# Substitutions in a nanobody against the exodeoxyribonuclease 7 small subunit

How can a set of loops grip a helical surface where greasy side chains lie beside charged ones? Burying nonpolar surface favors binding, but a polar group stripped of water needs a new partner. This is the problem posed by our target, the exodeoxyribonuclease 7 small subunit from Burkholderiales. The binder is a nanobody, with binding loops CDR1, CDR2 and CDR3. All structures and outcomes here are computed predictions, so experiments might show something different.

Target sequence: MPKAPSPSSPPASEPGTPPLPANYEEAMRELEQLVVQLESGELPLEQLLAAYQRGAELLQFCNGRLEAVESQIKVLDEGMLKPWTPE

Starting nanobody: QVQLVESGGGLVQAGGSLRLSCAASGFLFIFYTLAWFRRAPGKEREFVAAIPPGGGSTYYTDSVKGRFTISRDHAKNTVSLQMNSLRPEDTAVYYCARVLALPLSFGEERFDYWGQGTRVTVSA

Here is the predicted structure of the unmutated complex.
């Protein structure tokens, strides 16, 4: 039986558009490689815009994953991002 | 070549204000969290404040909340620390540091590049 698309699923990528990373660690790895490429100055001009756009997408992905964790931890223990004060 | 150059330190009376600046060059500033750390005489370096890329929430250690404000200027590739209501215990060398994206914690071991520091002295 064909699988029905879920309305809560991430939107399908267009052909030629890389998919979102599977997790925070993969996103960070891709972002690191992308930043190296951008800083090298070796990317062709026509690729620069797409590279900056991908970098922004990866940052948003990382922020979203950390915000989701922060929300779950706030339910259990307020102030996750405060300086650590051991008791 | 990556550079972080702090400025704006000096001598100030308790209750006064200073604005520190950190000029960044040689890397894509917009993808990095910038942070201020400080080292008081005889103590270990401690986290002060951080500002992530993309305009997310700023972060502060408890002892400076409400007195210090971190900000960044992407056009000038600078990060600043506005320090108000200064106290003698704020006396330290202040360091600027960077880390890619938003780190899981602000331990100094997570930051991969550091400036040379700027000295702040707060007299009683």
């Amino acid at each position: 039986m064909p699988k029905a698309p879920s309305p809560s699923s991430p939107p399908a990528s267009e052909p030629g558009t890389p998919p979102l990373p599977a997790n925070y660690e993969e996103a960070m790895r891709e972002l690191e490689q992308l930043v190296v490429q951008l800083e090298s100055g070796e990317l062709p001009l026509e690729q620069l815009l797409a590279a900056y756009q991908r970098g922004a997408e990866l940052l948003q992905f990382c922020n979203g994953r950390l915000e989701a964790v922060e929300s779950q931890i706030k339910v259990l223990d307020e102030g996750m991002l405060k300086p650590w004060t051991p008791e | 070549q990556v550079q972080l150059v702090e400025s704006g330190g000096g001598l100030v009376q308790a209750g006064g204000s200073l604005r520190l600046s950190c000029a960044a060059s040689g890397f894509l500033f917009i993808f990095y969290t910038l942070a201020w750390f400080r080292r008081a005489p005889g103590k270990e370096r401690e986290f002060v404040a951080a500002i992530p890329p993309g305009g997310g929430s700023t972060y502060y250690t408890d002892s400076v909340k409400g007195r210090f404000t971190i900000s960044r200027d992407h056009a000038k590739n600078t990060v600043s620390l506005q320090m108000n209501s200064l106290r003698p215990e704020d006396t330290a060398v202040y360091y600027c540091a960077r880390v890619l994206a938003l780190p899981l914690s602000f331990g100094e071991e997570r930051f991969d590049y550091w400036g040379q520091g700027t000295r702040v002295t707060v007299s009683a």

Numbering runs sequentially along each chain, without an antibody scheme. Each mutant is made from, and compared with, the working design, meaning the best so far.

## F31L

With the F31L mutant, binding is expected to decrease relative to the start. In CDR1, Phe31 lies against the target's Leu31, Val35, Leu38, Tyr52, Gly55 and Leu59. Leucine yields no reliable model of the complex, suggesting that this patch needs a ring's size or shape as well as hydrophobicity.

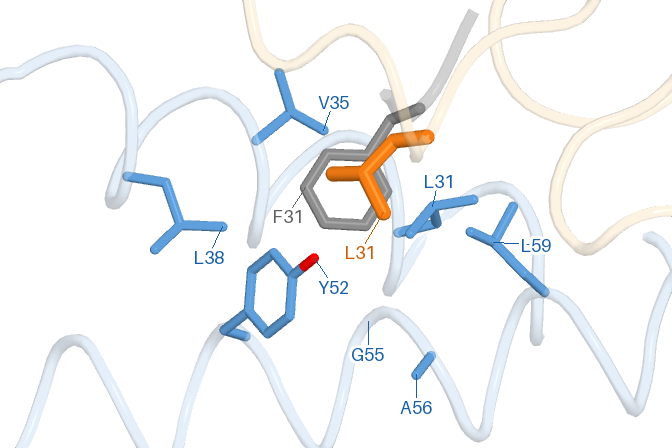
F31L is shown with the old side chain gray, the new one orange, and target Leu31, Val35, Leu38, Tyr52 and Leu59 blue. Each close-up shows one of several predicted models, with close polar atoms joined by dashes; the text follows the consensus of the predictions, so the two can differ.

## Y59H

Predicted affinity for Y59H stays about the same. Tyr59 in CDR2 only grazes the target's Glu70, so there is probably little to lose. Histidine finds no lasting partner, while the nanobody shifts and its Leu102 meets target Asn63. The working design keeps tyrosine.

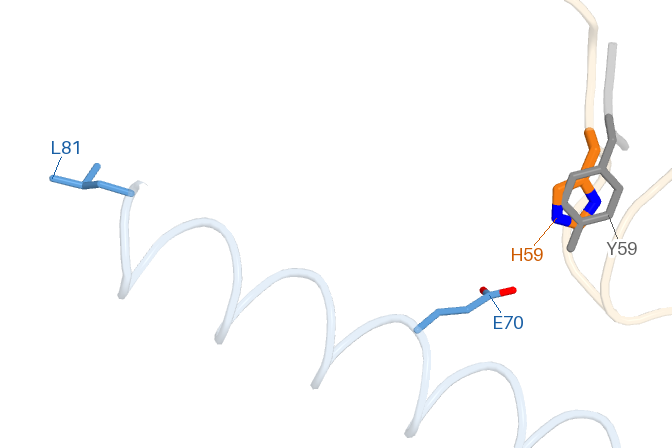
Y59H is shown with target Glu70 and Leu81.

## L102W

With L102W, the modelled complex seems more loosely bound. Leu102 in CDR3 makes a backbone hydrogen bond to target Tyr24 and rests on target Leu66. The mutant cannot be placed with confidence, perhaps because the indole is too bulky here.

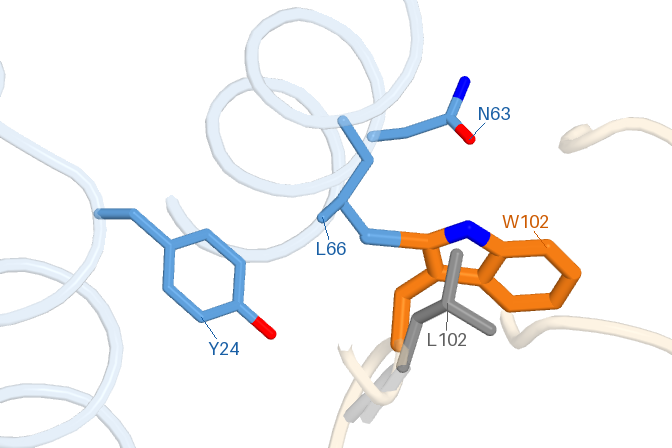
L102W is shown with target Tyr24, Asn63 and Leu66.

## Y59R/L102V

For Y59R/L102V, we'd expect much stronger binding, and it becomes the working design. Arg59 forms a salt bridge with target Glu70, which tyrosine hardly reached. Val102 retains the backbone bond to target Tyr24 and the contact with Leu66. The binder's Pro53 and Gly54 gain backbone hydrogen bonds to target Asn63, although its Leu100 loses target Met28.

Charge pairing plausibly helps, and the smaller valine may let CDR2 settle against the helix. Since the substitutions arrive together, neither can take the credit alone.

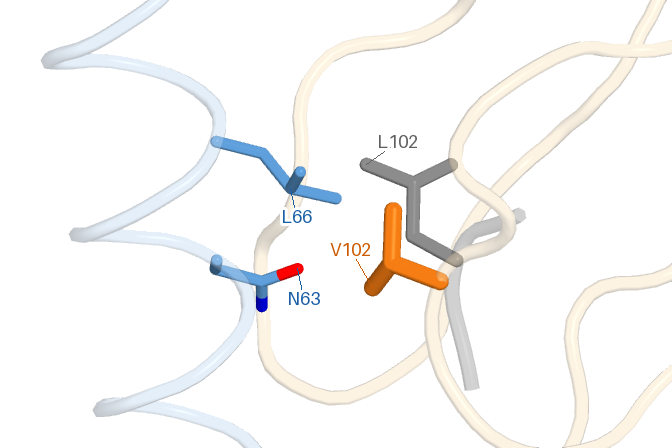
L102V is shown with target Asn63 and Leu66.

## P53F/L100W

Once P53F/L100W is introduced, binding is expected to decrease sharply. Pro53 in CDR2 contacts target Leu59 and bonds to Asn63, while Leu100 in CDR3 lies on target Leu31 and Glu32. With both enlarged, no convincing complex emerges. Crowding at either position could be responsible.

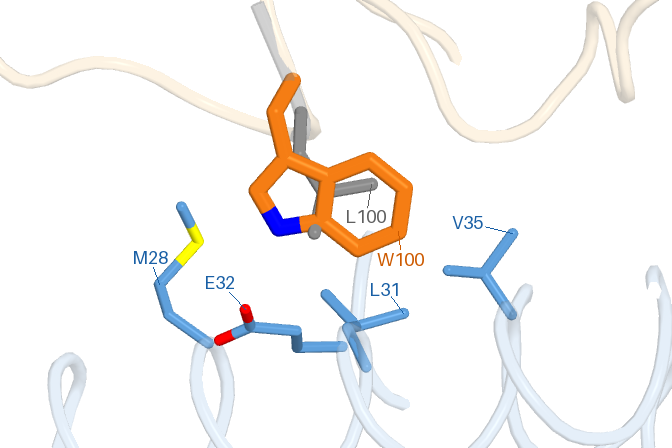
L100W is shown with target Met28, Leu31, Glu32 and Val35.

## F31V/G54A

Predicted affinity for F31V/G54A goes far down, and the binding geometry becomes uncertain. Valine removes the CDR1 ring from the target's hydrophobic patch, and alanine adds a methyl group where the CDR2 backbone bonds to target Asn63. Either could be costly.

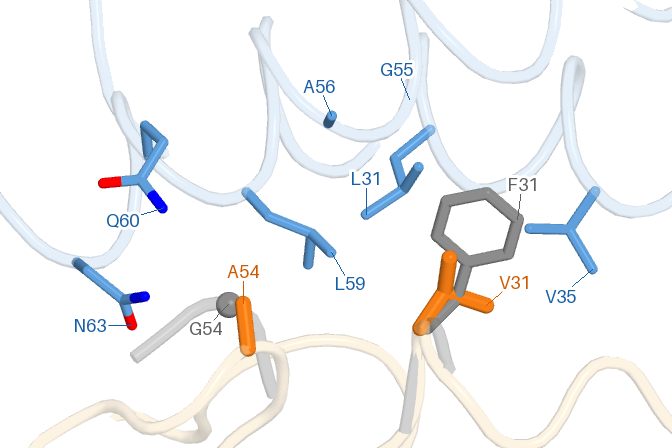
F31V/G54A is laid onto the earlier design's pose, with target Leu31, Val35, Leu59 and Asn63.

## F27P

With F27P, the modelled complex seems much more loosely bound. Phe27 only brushes target Glu39, and proline makes no stable contact, but the rest of CDR1 responds. The binder's Leu28 gains contact with target Val35 and Tyr52 yet loses its backbone bond to Glu39, and its Phe31 leaves target Leu31 and Val35. Proline's constrained backbone, or the missing phenyl ring, probably reshapes the loop.

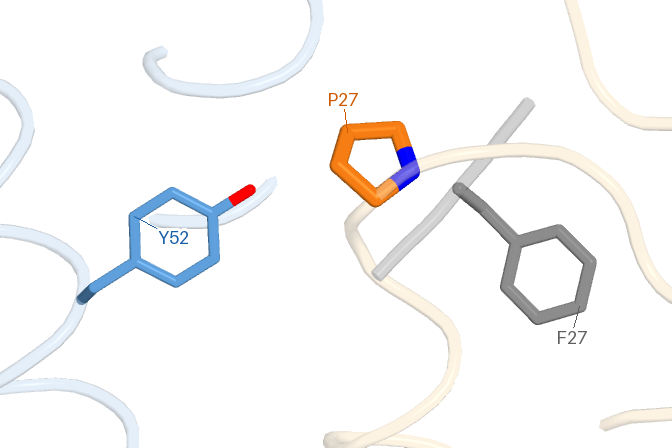
F27P is shown with target Tyr52, the old binder laid onto the new pose.

## A101G

For A101G, we'd expect stronger binding, and the substitution is carried forward. Ala101 in CDR3 sits against target Met28, whereas glycine lightly touches target Met28, Leu31 and Leu59. These contacts do not explain the gain. Losing the methyl group may let the loop adopt a less strained shape.

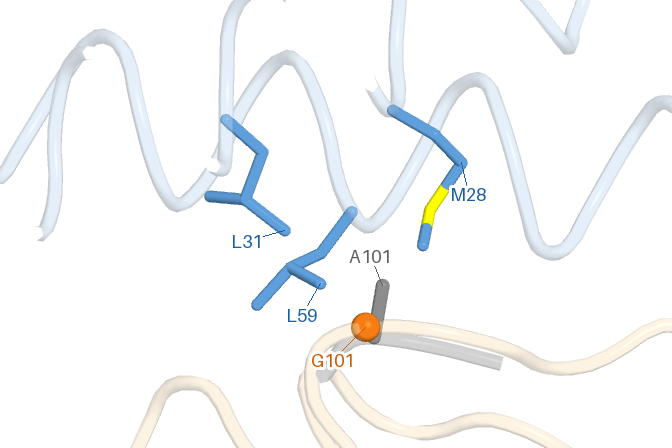
A101G is shown with target Met28, Leu31 and Leu59.

## L100F

With the L100F mutant, binding is expected to decrease greatly. In the working design, Leu100 now fits against target Leu31, Glu32 and Val35. Phenylalanine gives no dependable pose, suggesting that a flat ring fits poorly where a branched side chain sits.

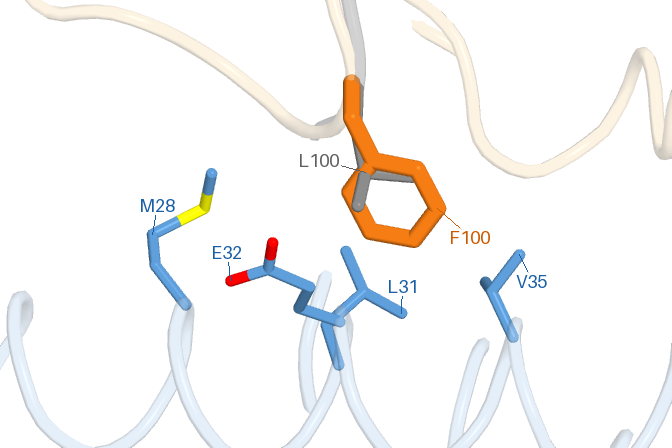
L100F is laid onto the earlier design's pose, with target Met28, Leu31, Glu32 and Val35.

## R59Y/V102L

Predicted affinity for R59Y/V102L drops steeply. Restoring these starting residues removes the salt bridge to target Glu70 and the CDR2 backbone bonds to target Asn63. Leu102 keeps the bond to target Tyr24 and touches target Leu59, Cys62 and Asn63, where valine rested on Cys62. The wider packing apparently cannot repay the lost polar interactions.

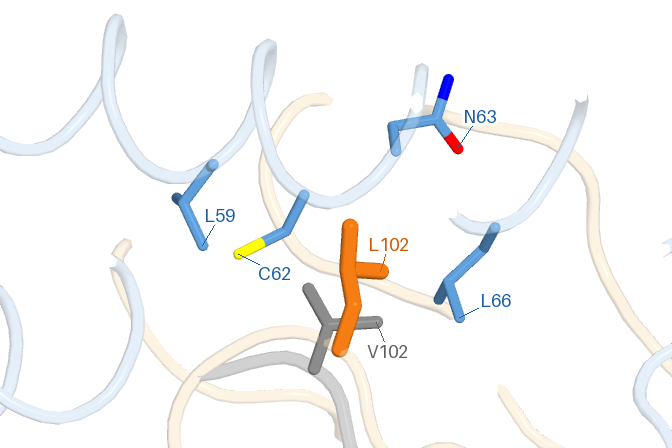
V102L is shown with target Leu59, Cys62, Asn63 and Leu66.

## F31H

With F31H, the predicted complex seems far looser. Histidine keeps an aromatic ring in CDR1, but no trustworthy pose results. Imidazole is smaller and more polar than phenyl, and is probably costly to bury among the target's leucines and valine.

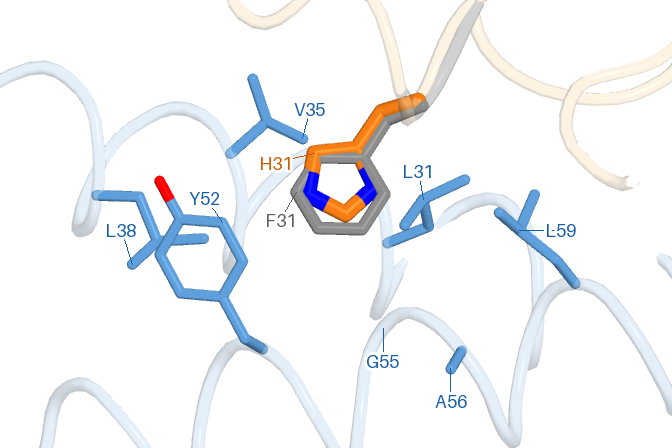
F31H is laid onto the earlier design's pose, with target Leu31, Val35, Leu38, Tyr52 and Leu59.

## L100F/P103G

For L100F/P103G, we'd expect much weaker binding than the working design's. Phe100 keeps leucine's partners and adds target Met28, while Gly103, like proline, only skims target Tyr24 and Leu66. Packing against that tyrosine passes from the binder's Leu104 to its Val102. L100F is already unfavorable alone, and a presumably more flexible CDR3 does not rescue it.

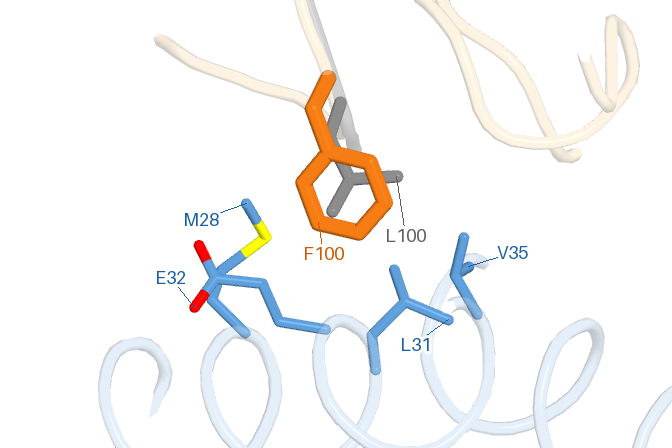
L100F is shown with target Met28, Leu31, Glu32 and Val35.

## P52E

Once P52E is introduced, binding is expected to decrease. Both residues at this CDR2 position make only marginal contact with target Asn63, but the neighboring Pro53 and Gly54 lose their backbone bonds to it. A carboxylate may be unwelcome near a target helix carrying Glu67 and Glu70.

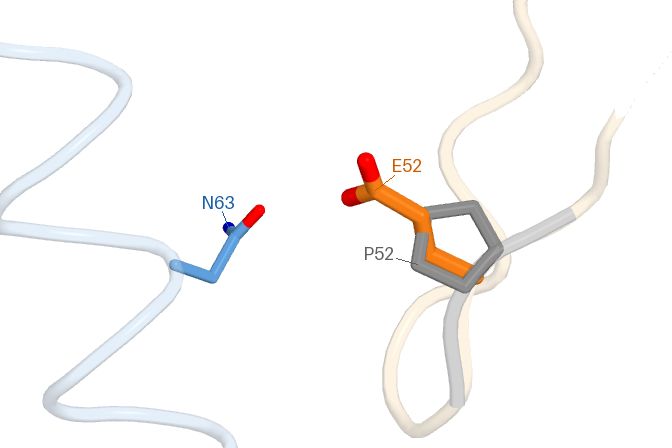
P52E is shown with target Asn63.

## G56T/L104W

Predicted affinity for G56T/L104W falls a long way. In CDR3, Trp104 keeps leucine's contact with target Tyr24 and adds Leu66. In CDR2, Gly56 grazes target Asn63 and Glu67, and threonine grazes only Asn63. The backbone bonds from the binder's Pro53 and Gly54 disappear, which may explain the loss, though we cannot tell which substitution causes it.

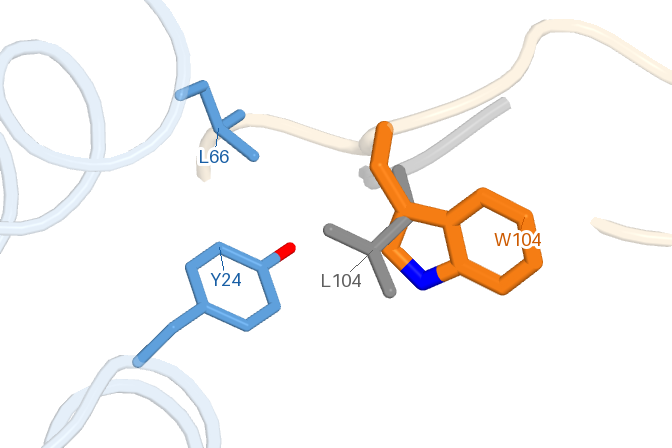
L104W is shown with target Tyr24 and Leu66.

## V102Y

With V102Y, the modelled complex seems much less tightly bound. Tyrosine preserves the backbone bond to target Tyr24 and spreads beyond target Cys62 to Leu59, Asn63 and Leu66. Again CDR2 loses its bonds to Asn63. Here a single substitution does it, supporting the inference that bulk at binder position 102 interferes with the adjacent loop.

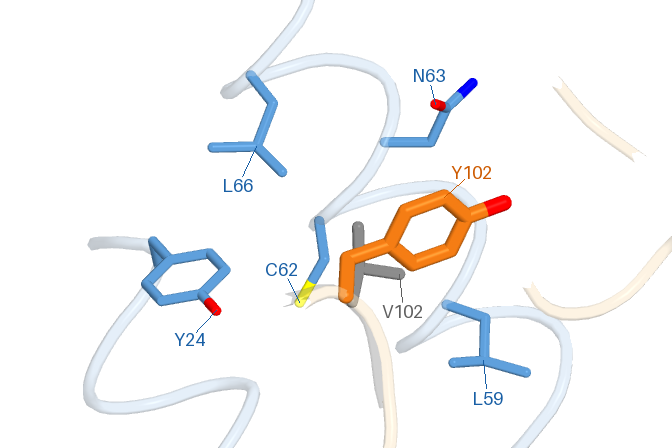
V102Y is shown with target Tyr24, Leu59, Cys62, Asn63 and Leu66.

## F31Q

For F31Q, we'd expect far weaker binding. A flexible, polar amide replaces the ring that covers the target's hydrophobic patch, and the nanobody finds no well-defined placement. As with leucine and histidine, the likely deficit is broad nonpolar surface.

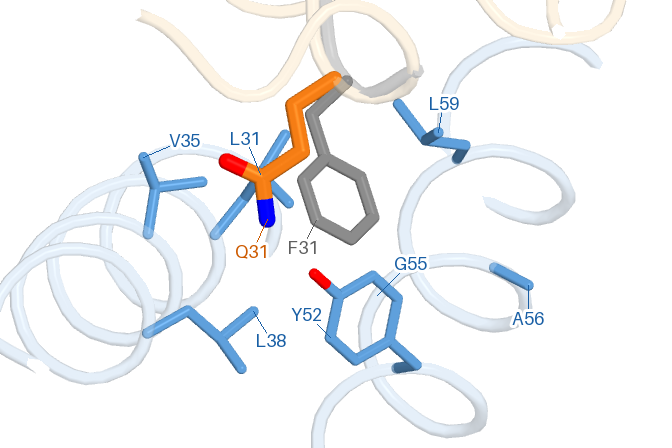
F31Q is laid onto the earlier design's pose, with target Leu31, Val35, Leu38, Tyr52 and Leu59.

## P103E

With the P103E mutant, binding is expected to decrease. Glutamate, like proline, only brushes target Tyr24 and Leu66, so the contacts offer no explanation. Proline may help hold CDR3 in shape.

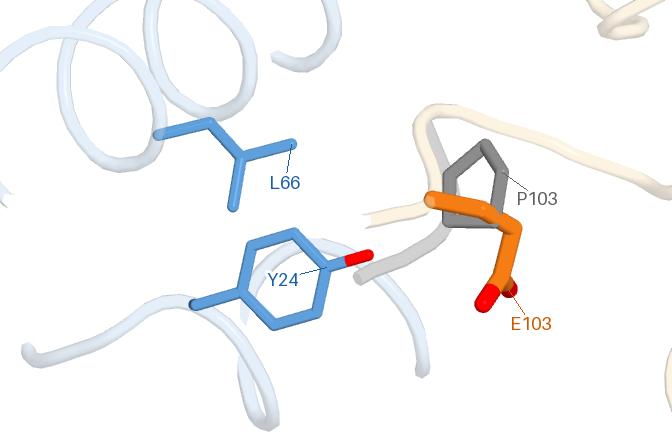
P103E is shown with target Tyr24 and Leu66.

## L28S

Predicted affinity for L28S goes down sharply. Leu28 in CDR1 leans on target Leu38 and Glu39, and with serine the complex cannot be modelled reliably. A short hydroxyl side chain probably leaves this edge of the hydrophobic patch uncovered.

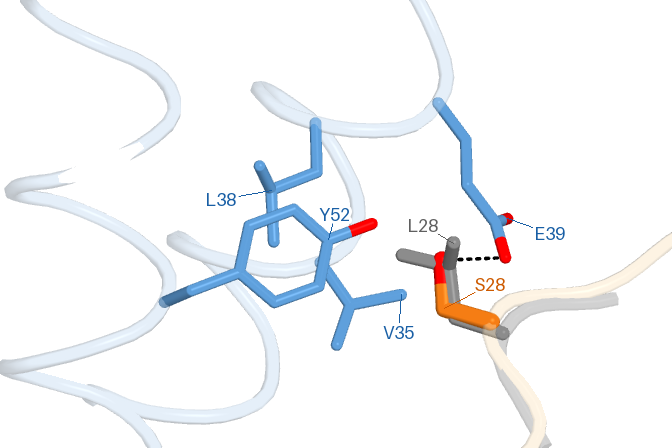
L28S is shown with target Val35, Leu38, Glu39 and Tyr52.

## P52R

With P52R, the modelled complex seems more tightly bound, and the mutant becomes the working design. Where proline hardly reached target Asn63, arginine lies against target Leu66, and the CDR2 backbone bonds survive. Its long side chain offers nonpolar surface, and its positive charge may suit this acidic stretch better than glutamate's negative one, although no new salt bridge appears.

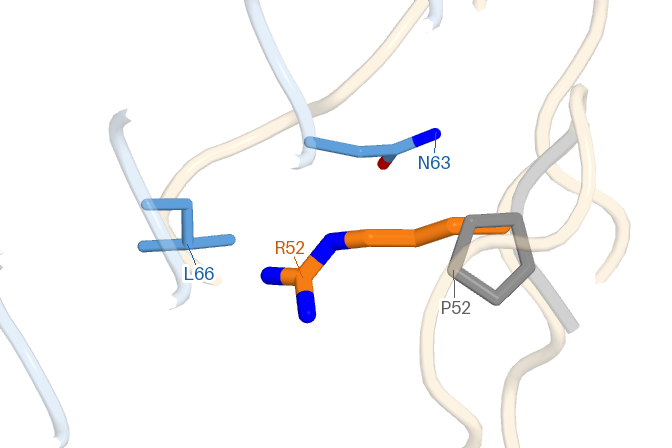
P52R is shown with target Asn63 and Leu66.

## The resulting design

The best design overall carries P52R/Y59R/A101G/L102V. It is predicted to bind far better than the start, with a confidently modelled interface.

Final sequence: QVQLVESGGGLVQAGGSLRLSCAASGFLFIFYTLAWFRRAPGKEREFVAAIRPGGGSTRYTDSVKGRFTISRDHAKNTVSLQMNSLRPEDTAVYYCARVLGVPLSFGEERFDYWGQGTRVTVSA

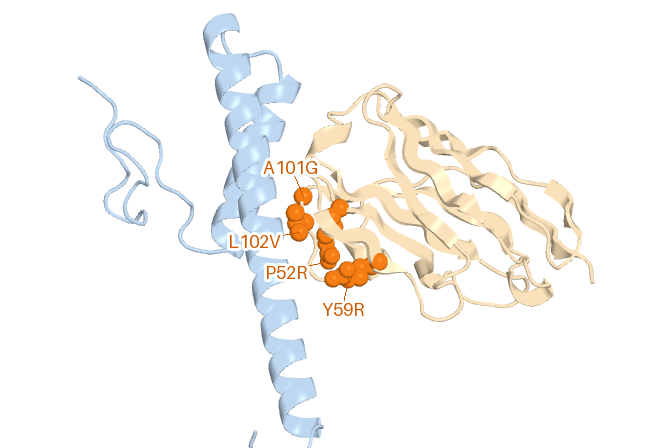
The whole final complex is shown with the target pale blue, the binder pale orange, and side chains that differ from the start as orange spheres.

## What this target wants from a binder

On the target's hydrophobic patch, the predictions favor well-fitted nonpolar side chains: the binder's Phe31 at the center, flanked by its Leu28 and Leu100. Its Ile30 and Leu104 cover target Tyr52 and Tyr24, respectively, though neither is varied alone.

Along the target helix bearing Asn63, Leu66 and Glu70, they favor arginine at binder positions 52 and 59, with Pro53 and Gly54 placed for backbone hydrogen bonds to target Asn63. In CDR3, they favor glycine at 101, proline at 103, and a compact valine at 102, whose backbone bonds to target Tyr24.

They disfavor smaller or polar replacements at binder positions 28 and 31, proline at 27, aromatic bulk at 100 or 102, and glutamate at 52 or 103. Extra packing is a poor trade in these models whenever it costs the hydrogen bonds to target Asn63.